# Shaping a minibinder for the NrdR ATP-cone domain

The binder covers a largely helical surface on the ATP-cone domain of NrdR, a transcriptional repressor from Clostridium botulinum. Nonpolar and aromatic side chains line this surface, with lysines and an arginine around it.

Target sequence: VLVVKKDLTRENFNKEKIINGLIIACQKRPVSRKQIEDIAYEIEKSISNRMVTEIASKDIGEMIMDKLKQVDEISYVRFASVYRQFKDINT

The starting binder, a 68-residue chain with three helices: SEEEEEREDLLESLQGIKGFFFDFLGFDPEFEASFDEALDERLSAENLTKEEIYERFKEAFEEAARLQ

In silico complex, binder last:
Amino acid sequence: VLVVKKDLTRENFNKEKIINGLIIACQKRPVSRKQIEDIAYEIEKSISNRMVTEIASKDIGEMIMDKLKQVDEISYVRFASVYRQFKDINT
Amino acid sequence: SEEEEEREDLLESLQGIKGFFFDFLGFDPEFEASFDEALDERLSAENLTKEEIYERFKEAFEEAARLQ
């Protein structure tokens, strides 16, 4: 699956990028490495279940926000505060 | 202090999340440079509250967007 970015470049979906972003978002929060890995796994599975060849990077961002909201509210607020600014600028 | 540590933790988190999203979403480097300059200017003040930090991040994004 190819991730289509804002500049229309494409890169292969990389679960490790999602994990690294989640580690940053949850820095010094009570969110375990396992919880982060589970979120990334669930996102990977959701993308696979769509049976598509391409997915927009912003759609993955929405998936991350939805999962973080369920795990740690502060991590979610930090992530969403940045992401929503990027999303609003593009749309 | 605990308040100072919480503020520093917030700043580190927002900066890291910003860096992640510039790469992940595919924003061009000129926009990123404009945002970084706008943010640095807005974070030069001392003793910002958490609310002010969030507001300053939002203002920096808005300014960078206007400069495009």

All structures and binding outcomes here come from computation, not from measurement. Each candidate changes the current lead, initially the starting binder, and is compared with it.

## Helix 1 and the loop after it

What does D9S/F20H/F27L do? Binder Asp9 forms a salt bridge with target Lys28, Phe20 rests on target Gly21 and Phe79, and Phe27 meets target Lys6, Phe86, Ile89 and Asn90.

Result: The candidate is predicted to bind more weakly. Ser9 loses the salt bridge, His20 loses target Phe79 and Leu27 loses target Asn90. Any of these losses could contribute.

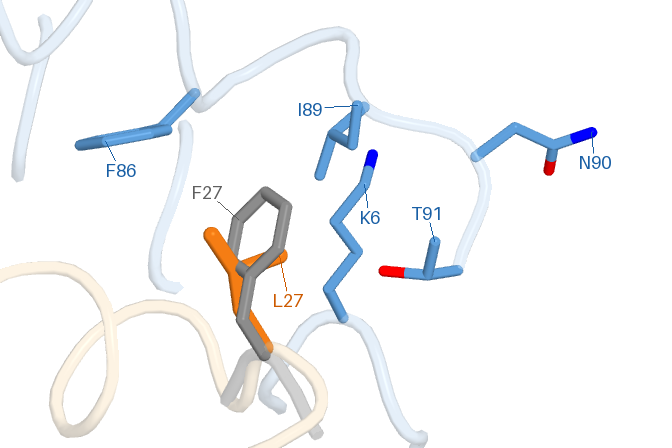
F27L near target Lys6, Phe86 and Ile89, with the old side chain gray, the new one orange and target residues blue. Throughout, dashed lines are the polar contacts of just the one model drawn; some don't hold up in repeat predictions, and the text doesn't count them.

How does I17L/F27M/E41K fare? Binder Ile17 sits against target Ala25, Arg78, Phe79 and Val82, Phe27 lies on the Phe86 patch just described, and Glu41 has no steady contact.

Result: Predicted binding is far tighter, and this becomes the current lead. Leu17 adds target Ile24, Met27 keeps target Lys6, Phe86 and Ile89, and Lys41 stays uninvolved. The added nonpolar contact may help, though the changes cannot be separated here.

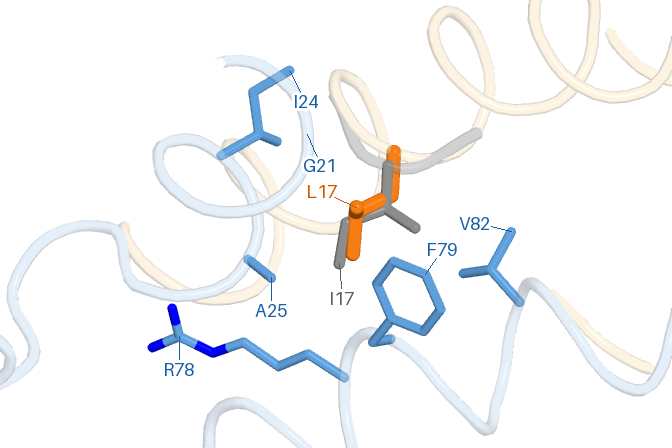
I17L among target Ile24, Ala25, Arg78, Phe79 and Val82.

What about E12Y, where binder Glu12 hydrogen-bonds to target Gln27?

Result: Predicted binding is about the same, so the lead stays. Tyr12 lies against that glutamine, perhaps making up for the hydrogen bond, while binder Asp9 loses its salt bridge.

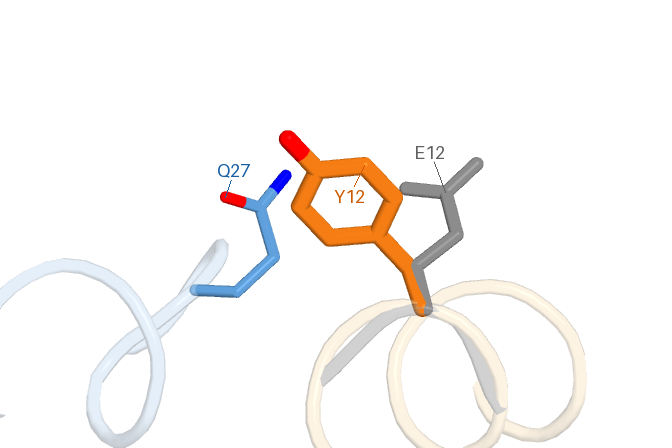
E12Y beside target Gln27.

## The surface around target Phe79

What happens with F21D? Binder Phe21 nestles among target Phe79, Val82, Tyr83 and Phe86.

Result: The change is predicted to impair binding severely, and no reliable complex emerges. Burying a carboxylate among these largely nonpolar side chains is probably too costly.

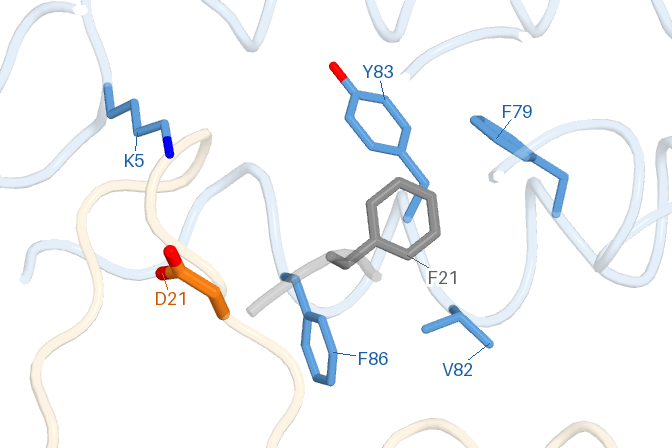
F21D laid onto the earlier design's pose, near target Phe79, Val82, Tyr83 and Phe86.

How does S13V/F20Y compare? Binder Ser13 hydrogen-bonds to the backbone of target Ile24 and touches Arg78, while Phe20 covers target Gly21.

Result: Predicted binding hardly moves, and neither change is kept. Val13 gives up the hydrogen bond and touches target Gln27 and Arg78. Tyr20 bonds to the backbone of target Lys17 and adds Ile24, so gains and losses may cancel.

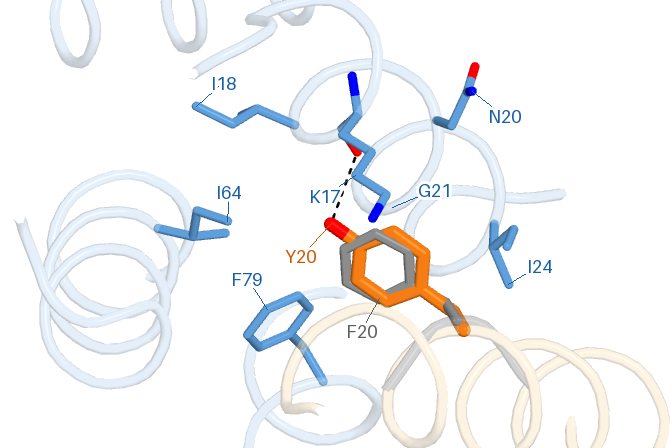
F20Y near target Lys17, Gly21 and Ile24.

What follows from L17Y/G26Y/M27I? Binder Leu17 fills the site between target Ile24 and Phe79, Gly26 makes a backbone hydrogen bond with target Asp7, and Met27 lies on the Phe86 patch.

Result: This is expected to be a much weaker binder, with no dependable placement. Tyrosine may crowd position 17, or the loop may need glycine's flexibility.

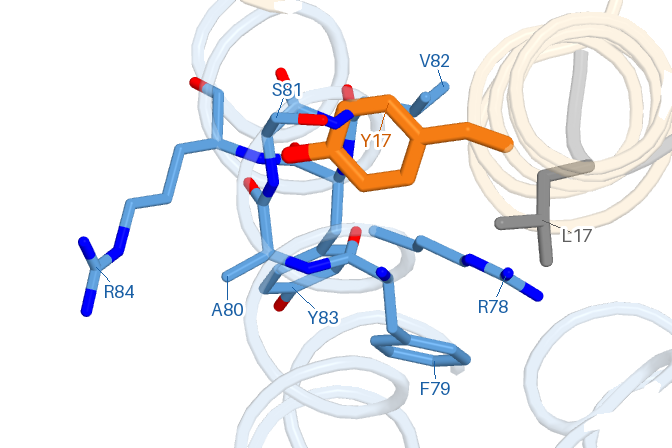
L17Y laid onto the earlier design's pose, near target Arg78, Phe79 and Val82.

What does S13A/F21D/F35L do? Binder Ser13 bonds to target Ile24, Phe21 occupies the aromatic cluster, and Phe35 touches target Phe86.

Result: The candidate is predicted to bind far worse and finds no convincing position. F21D does this alone, so little can be learned about its companions.

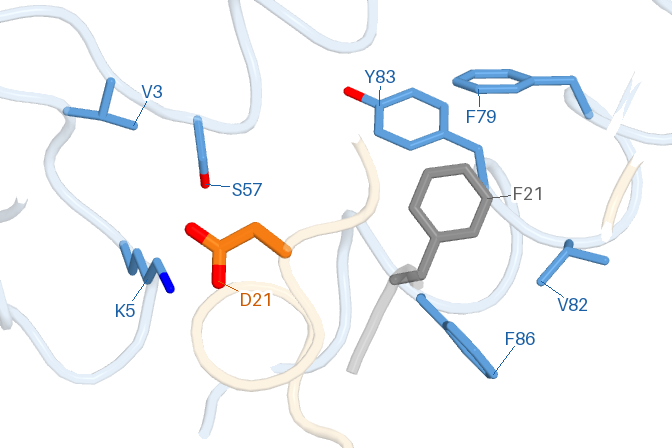
F21D laid onto the earlier design's pose, beside target Phe79, Tyr83 and Phe86.

And F20M/F35T? Binder Phe20 covers target Gly21, and Phe35 meets target Phe86.

Result: Binding is predicted to be much weaker, leaving the binder's placement uncertain. Removing both rings may cost contact surface or loosen the binder's own fold.

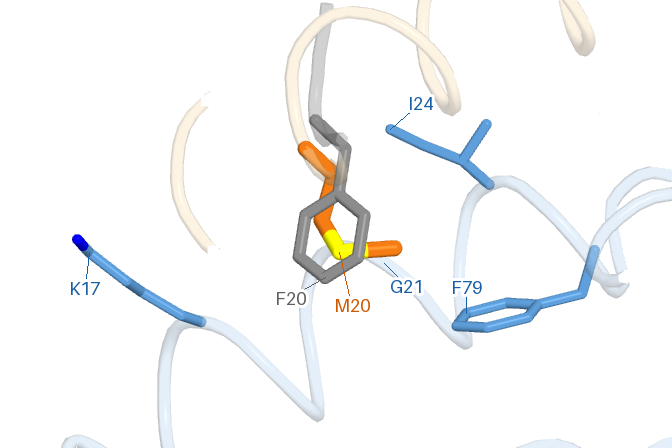
F20M near target Lys17, Gly21, Ile24 and Phe79.

## The surface around target Lys6

What is the effect of L25P? Binder Leu25 makes a backbone hydrogen bond with target Lys6, and its side chain meets that residue, Ser57, Tyr83 and Phe86.

Result: Proline is predicted to impair binding greatly. It only grazes target Lys5, Asp7, Thr9 and Glu11, and the backbone bond disappears. Lacking an amide hydrogen, proline probably disrupts this end of the helix.

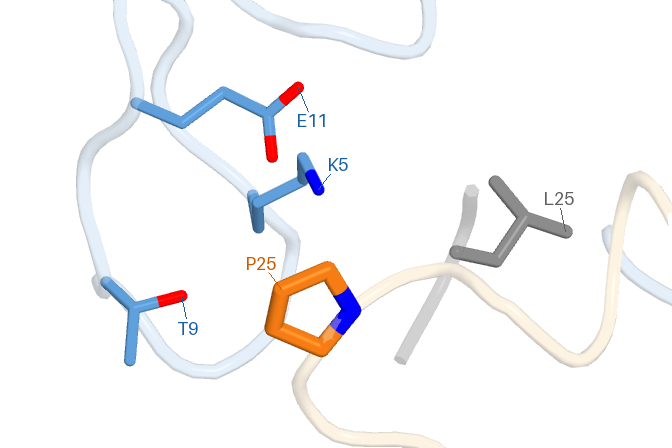
L25P near target Lys5, Thr9 and Glu11, with the old binder laid onto the new pose.

How does F20L/L25I/F61S fare? Binder Phe20 covers target Gly21, Leu25 reaches from target Lys6 to Tyr83, and Phe61 rests on target Gln85, Phe86 and Ile89.

Result: A far weaker binder is expected. Leu20 makes only glancing contact, Ile25 holds only target Lys6, backbone bond included, and Ser61 meets only target Gln85, hydrogen-bonding to its backbone. Lost nonpolar contact is the likely cost.

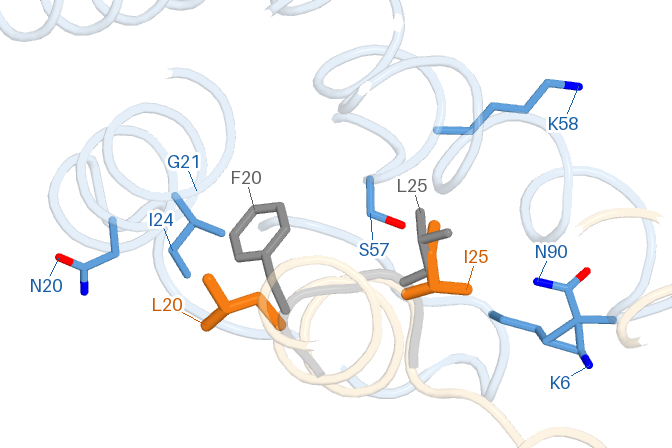
L25I and F20L, with target Lys6, Gly21, Ile24 and Ser57.

## The rim and the nonpolar center

What about E8R/A65E? Binder Glu8 has no steady target contact, and Ala65 just brushes target Ile89.

Result: The pair is predicted to improve binding and is carried forward. Neither new side chain holds a steady contact, and binder Asp9 loses its salt bridge, so the contacts do not explain the gain.

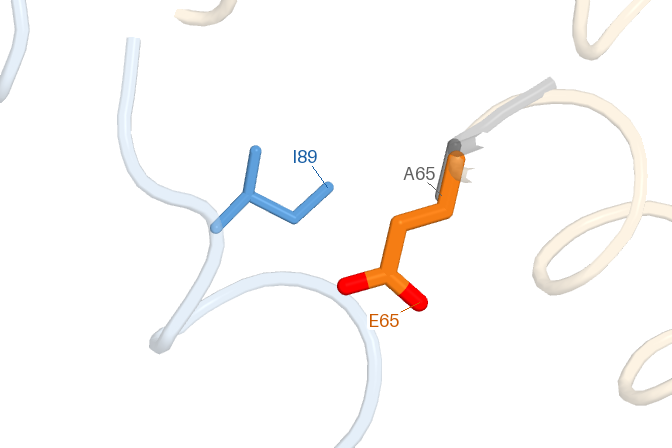
A65E near target Ile89.

What does L17I do alone? Binder Leu17 touches target Ile24, Ala25, Arg78, Phe79 and Val82.

Result: The candidate is predicted to bind far more weakly. Ile17 keeps every partner except target Ile24. Leucine branches farther from the backbone, which probably suits this site better and supports a role for I17L in the earlier gain.

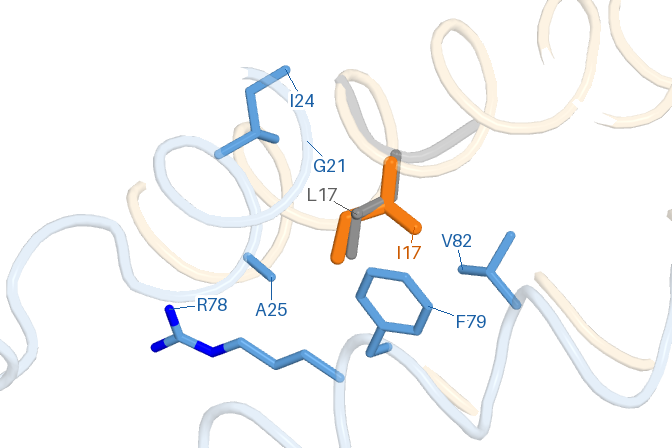
L17I among target Ile24, Ala25, Arg78 and Phe79.

How does F22W/L25V/Y54H compare? Binder Phe22 touches target Phe86, Leu25 spans target Lys6, Ser57, Tyr83 and Phe86, and Tyr54 lies on target Val77 and Ser81.

Result: Predicted binding is much worse. Trp22 keeps its partner, Val25 loses target Ser57 and Tyr83, and His54 hydrogen-bonds to target Ser81 but loses Val77. The smaller side chains may leave gaps.

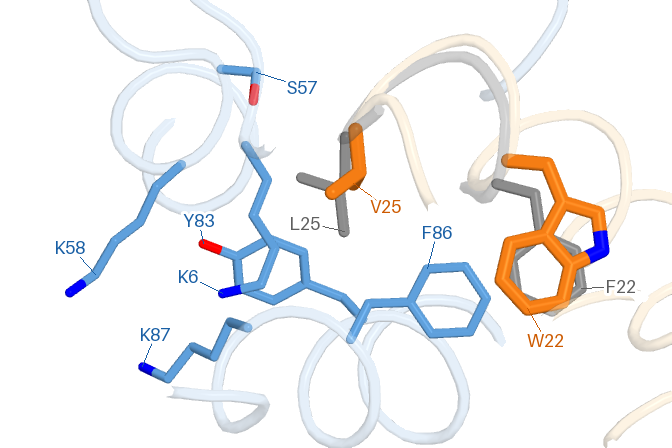
L25V and F22W, with target Lys6, Ser57, Tyr83 and Phe86.

What happens with F21L, where binder Phe21 meets target Phe79, Val82, Tyr83 and Phe86?

Result: This candidate is predicted to bind more tightly and becomes the current lead. Leu21 keeps the same partners, while binder Phe20 gains target Lys17 and Phe24 gains target Ile18. A smaller side chain that remains nonpolar, unlike aspartate, may let the helix settle better.

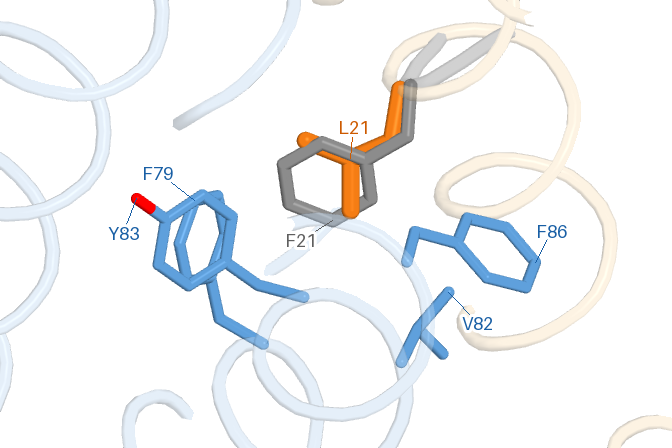
F21L among target Phe79, Val82, Tyr83 and Phe86.

## The patch around target Phe86 and its neighbors

What does M27F do? Binder Met27 lies against target Lys6, Phe86 and Ile89.

Result: The ring is predicted to impair binding. Phe27 has the same partners, but binder Leu25 loses side-chain contact with target Lys6, and Phe35 loses target Phe86. Flexible methionine may accommodate its neighbors better.

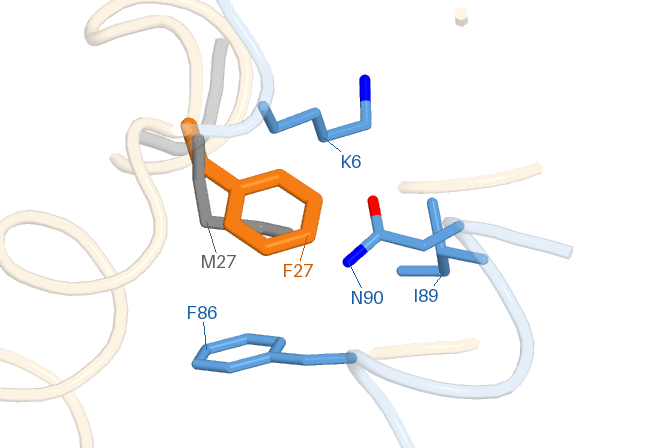
M27F beside target Lys6, Phe86 and Ile89.

How does L17I/Y54F/F61Q fare? Binder Leu17 meets target Ile24, Ala25, Arg78 and Phe79, Tyr54 touches target Val77 and Ser81, and Phe61 covers target Gln85, Phe86 and Ile89.

Result: It is expected to be a much weaker binder. Ile17 again misses target Ile24. Phe54 moves toward target Glu73 and Ile74, and Gln61 toward target Tyr76 and Arg84, suggesting that helix 3 shifts. L17I, costly alone, could account for the drop.

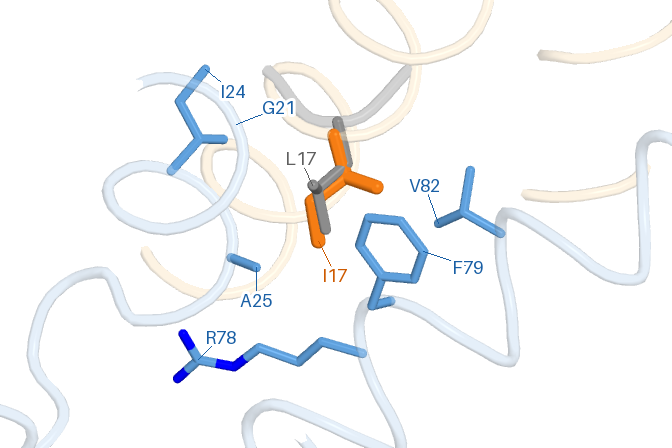
L17I with target Ile24, Ala25, Phe79 and Val82.

What about K58R, where binder Lys58 only skims target Gln85?

Result: Predicted binding is essentially unchanged, and the lead stays. Arg58 makes fuller contact with that glutamine, which apparently adds little.

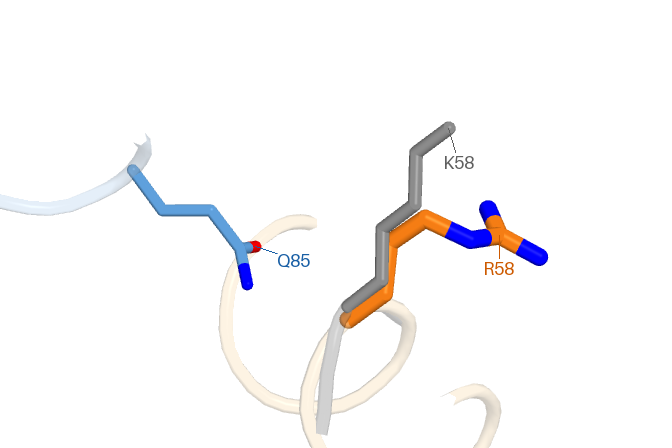
K58R beside target Gln85.

What follows from F22W/F61M/E65I? Binder Phe22 touches target Phe86, Phe61 covers target Gln85, Phe86 and Ile89, and Glu65 has no steady contact.

Result: The candidate is predicted to bind far worse. Trp22 keeps target Phe86, and Met61 loses target Ile89, which Ile65 picks up. The missing ring at 61 or the extra bulk at 22 may be responsible.

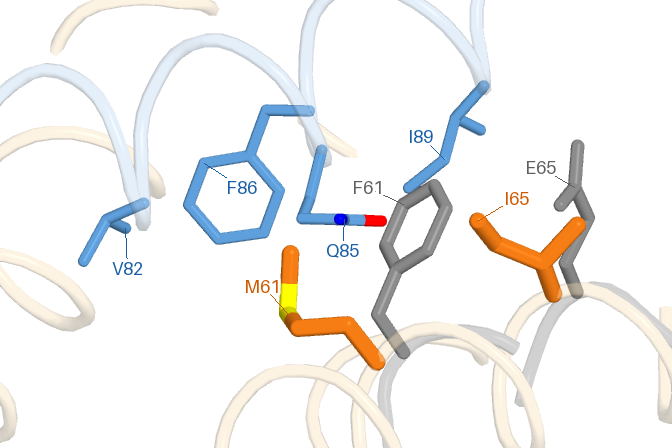
F61M and E65I, with target Gln85, Phe86 and Ile89.

What does L17I/L25F/A45P do? Binder Leu17 reaches target Ile24, Leu25 meets target Lys6, Ser57, Tyr83 and Phe86, and Ala45 sits in a loop without steady target contact.

Result: Binding is predicted to be much weaker. Ile17 loses target Ile24, and Pro45 stays uninvolved. Phe25 keeps the backbone bond but trades side-chain contact with target Lys6 and Phe86 for Lys58. With L17I present, the other changes are hard to judge.

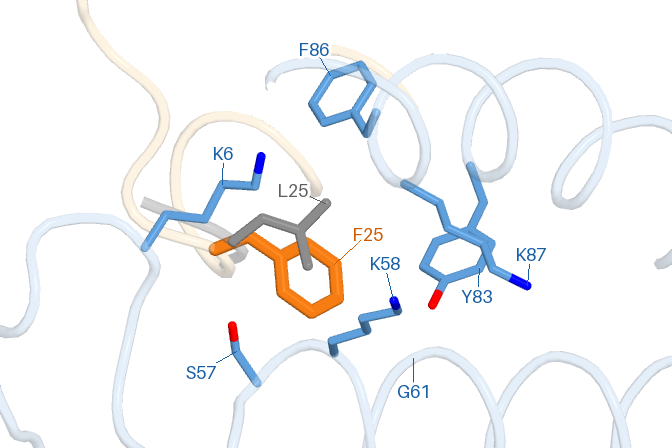
L25F near target Lys6, Ser57, Lys58 and Tyr83.

## The interface as a whole

The best design carries E8R/I17L/F21L/F27M/E41K/A65E. It is predicted to bind far more tightly than the start, with a confidently modelled interface.

Its sequence: SEEEEERRDLLESLQGLKGFLFDFLGMDPEFEASFDEALDKRLSAENLTKEEIYERFKEAFEEAERLQ

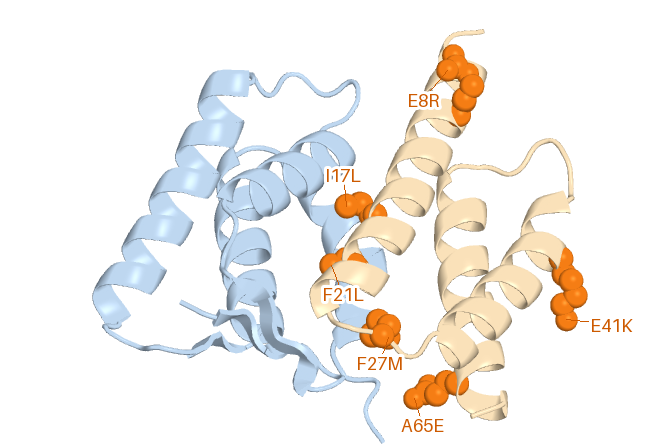
The whole final complex, with the target pale blue, the binder pale orange and side chains that differ from the start as orange spheres.

The predictions favor a closely fitted nonpolar face on binder helix 1. That means Leu17 reaching target Ile24, Leu21 among target Phe79, Val82, Tyr83 and Phe86, and Leu25 between target Lys6 and Tyr83. In the adjoining loop, methionine is preferred to phenylalanine at 27. Binder positions 23, 25 and 26 also make backbone hydrogen bonds with target Lys5, Lys6 and Asp7.

The evidence for Phe or Tyr at binder position 20, and for keeping Phe22, Gly26, Phe35, Tyr54 and Phe61, is weaker because those changes come only in groups. Binder positions 12, 13 and 58 tolerate the alternatives tried without clear benefit. Above all, the predictions favor avoiding isoleucine at 17, aspartate at 21 and proline at 25.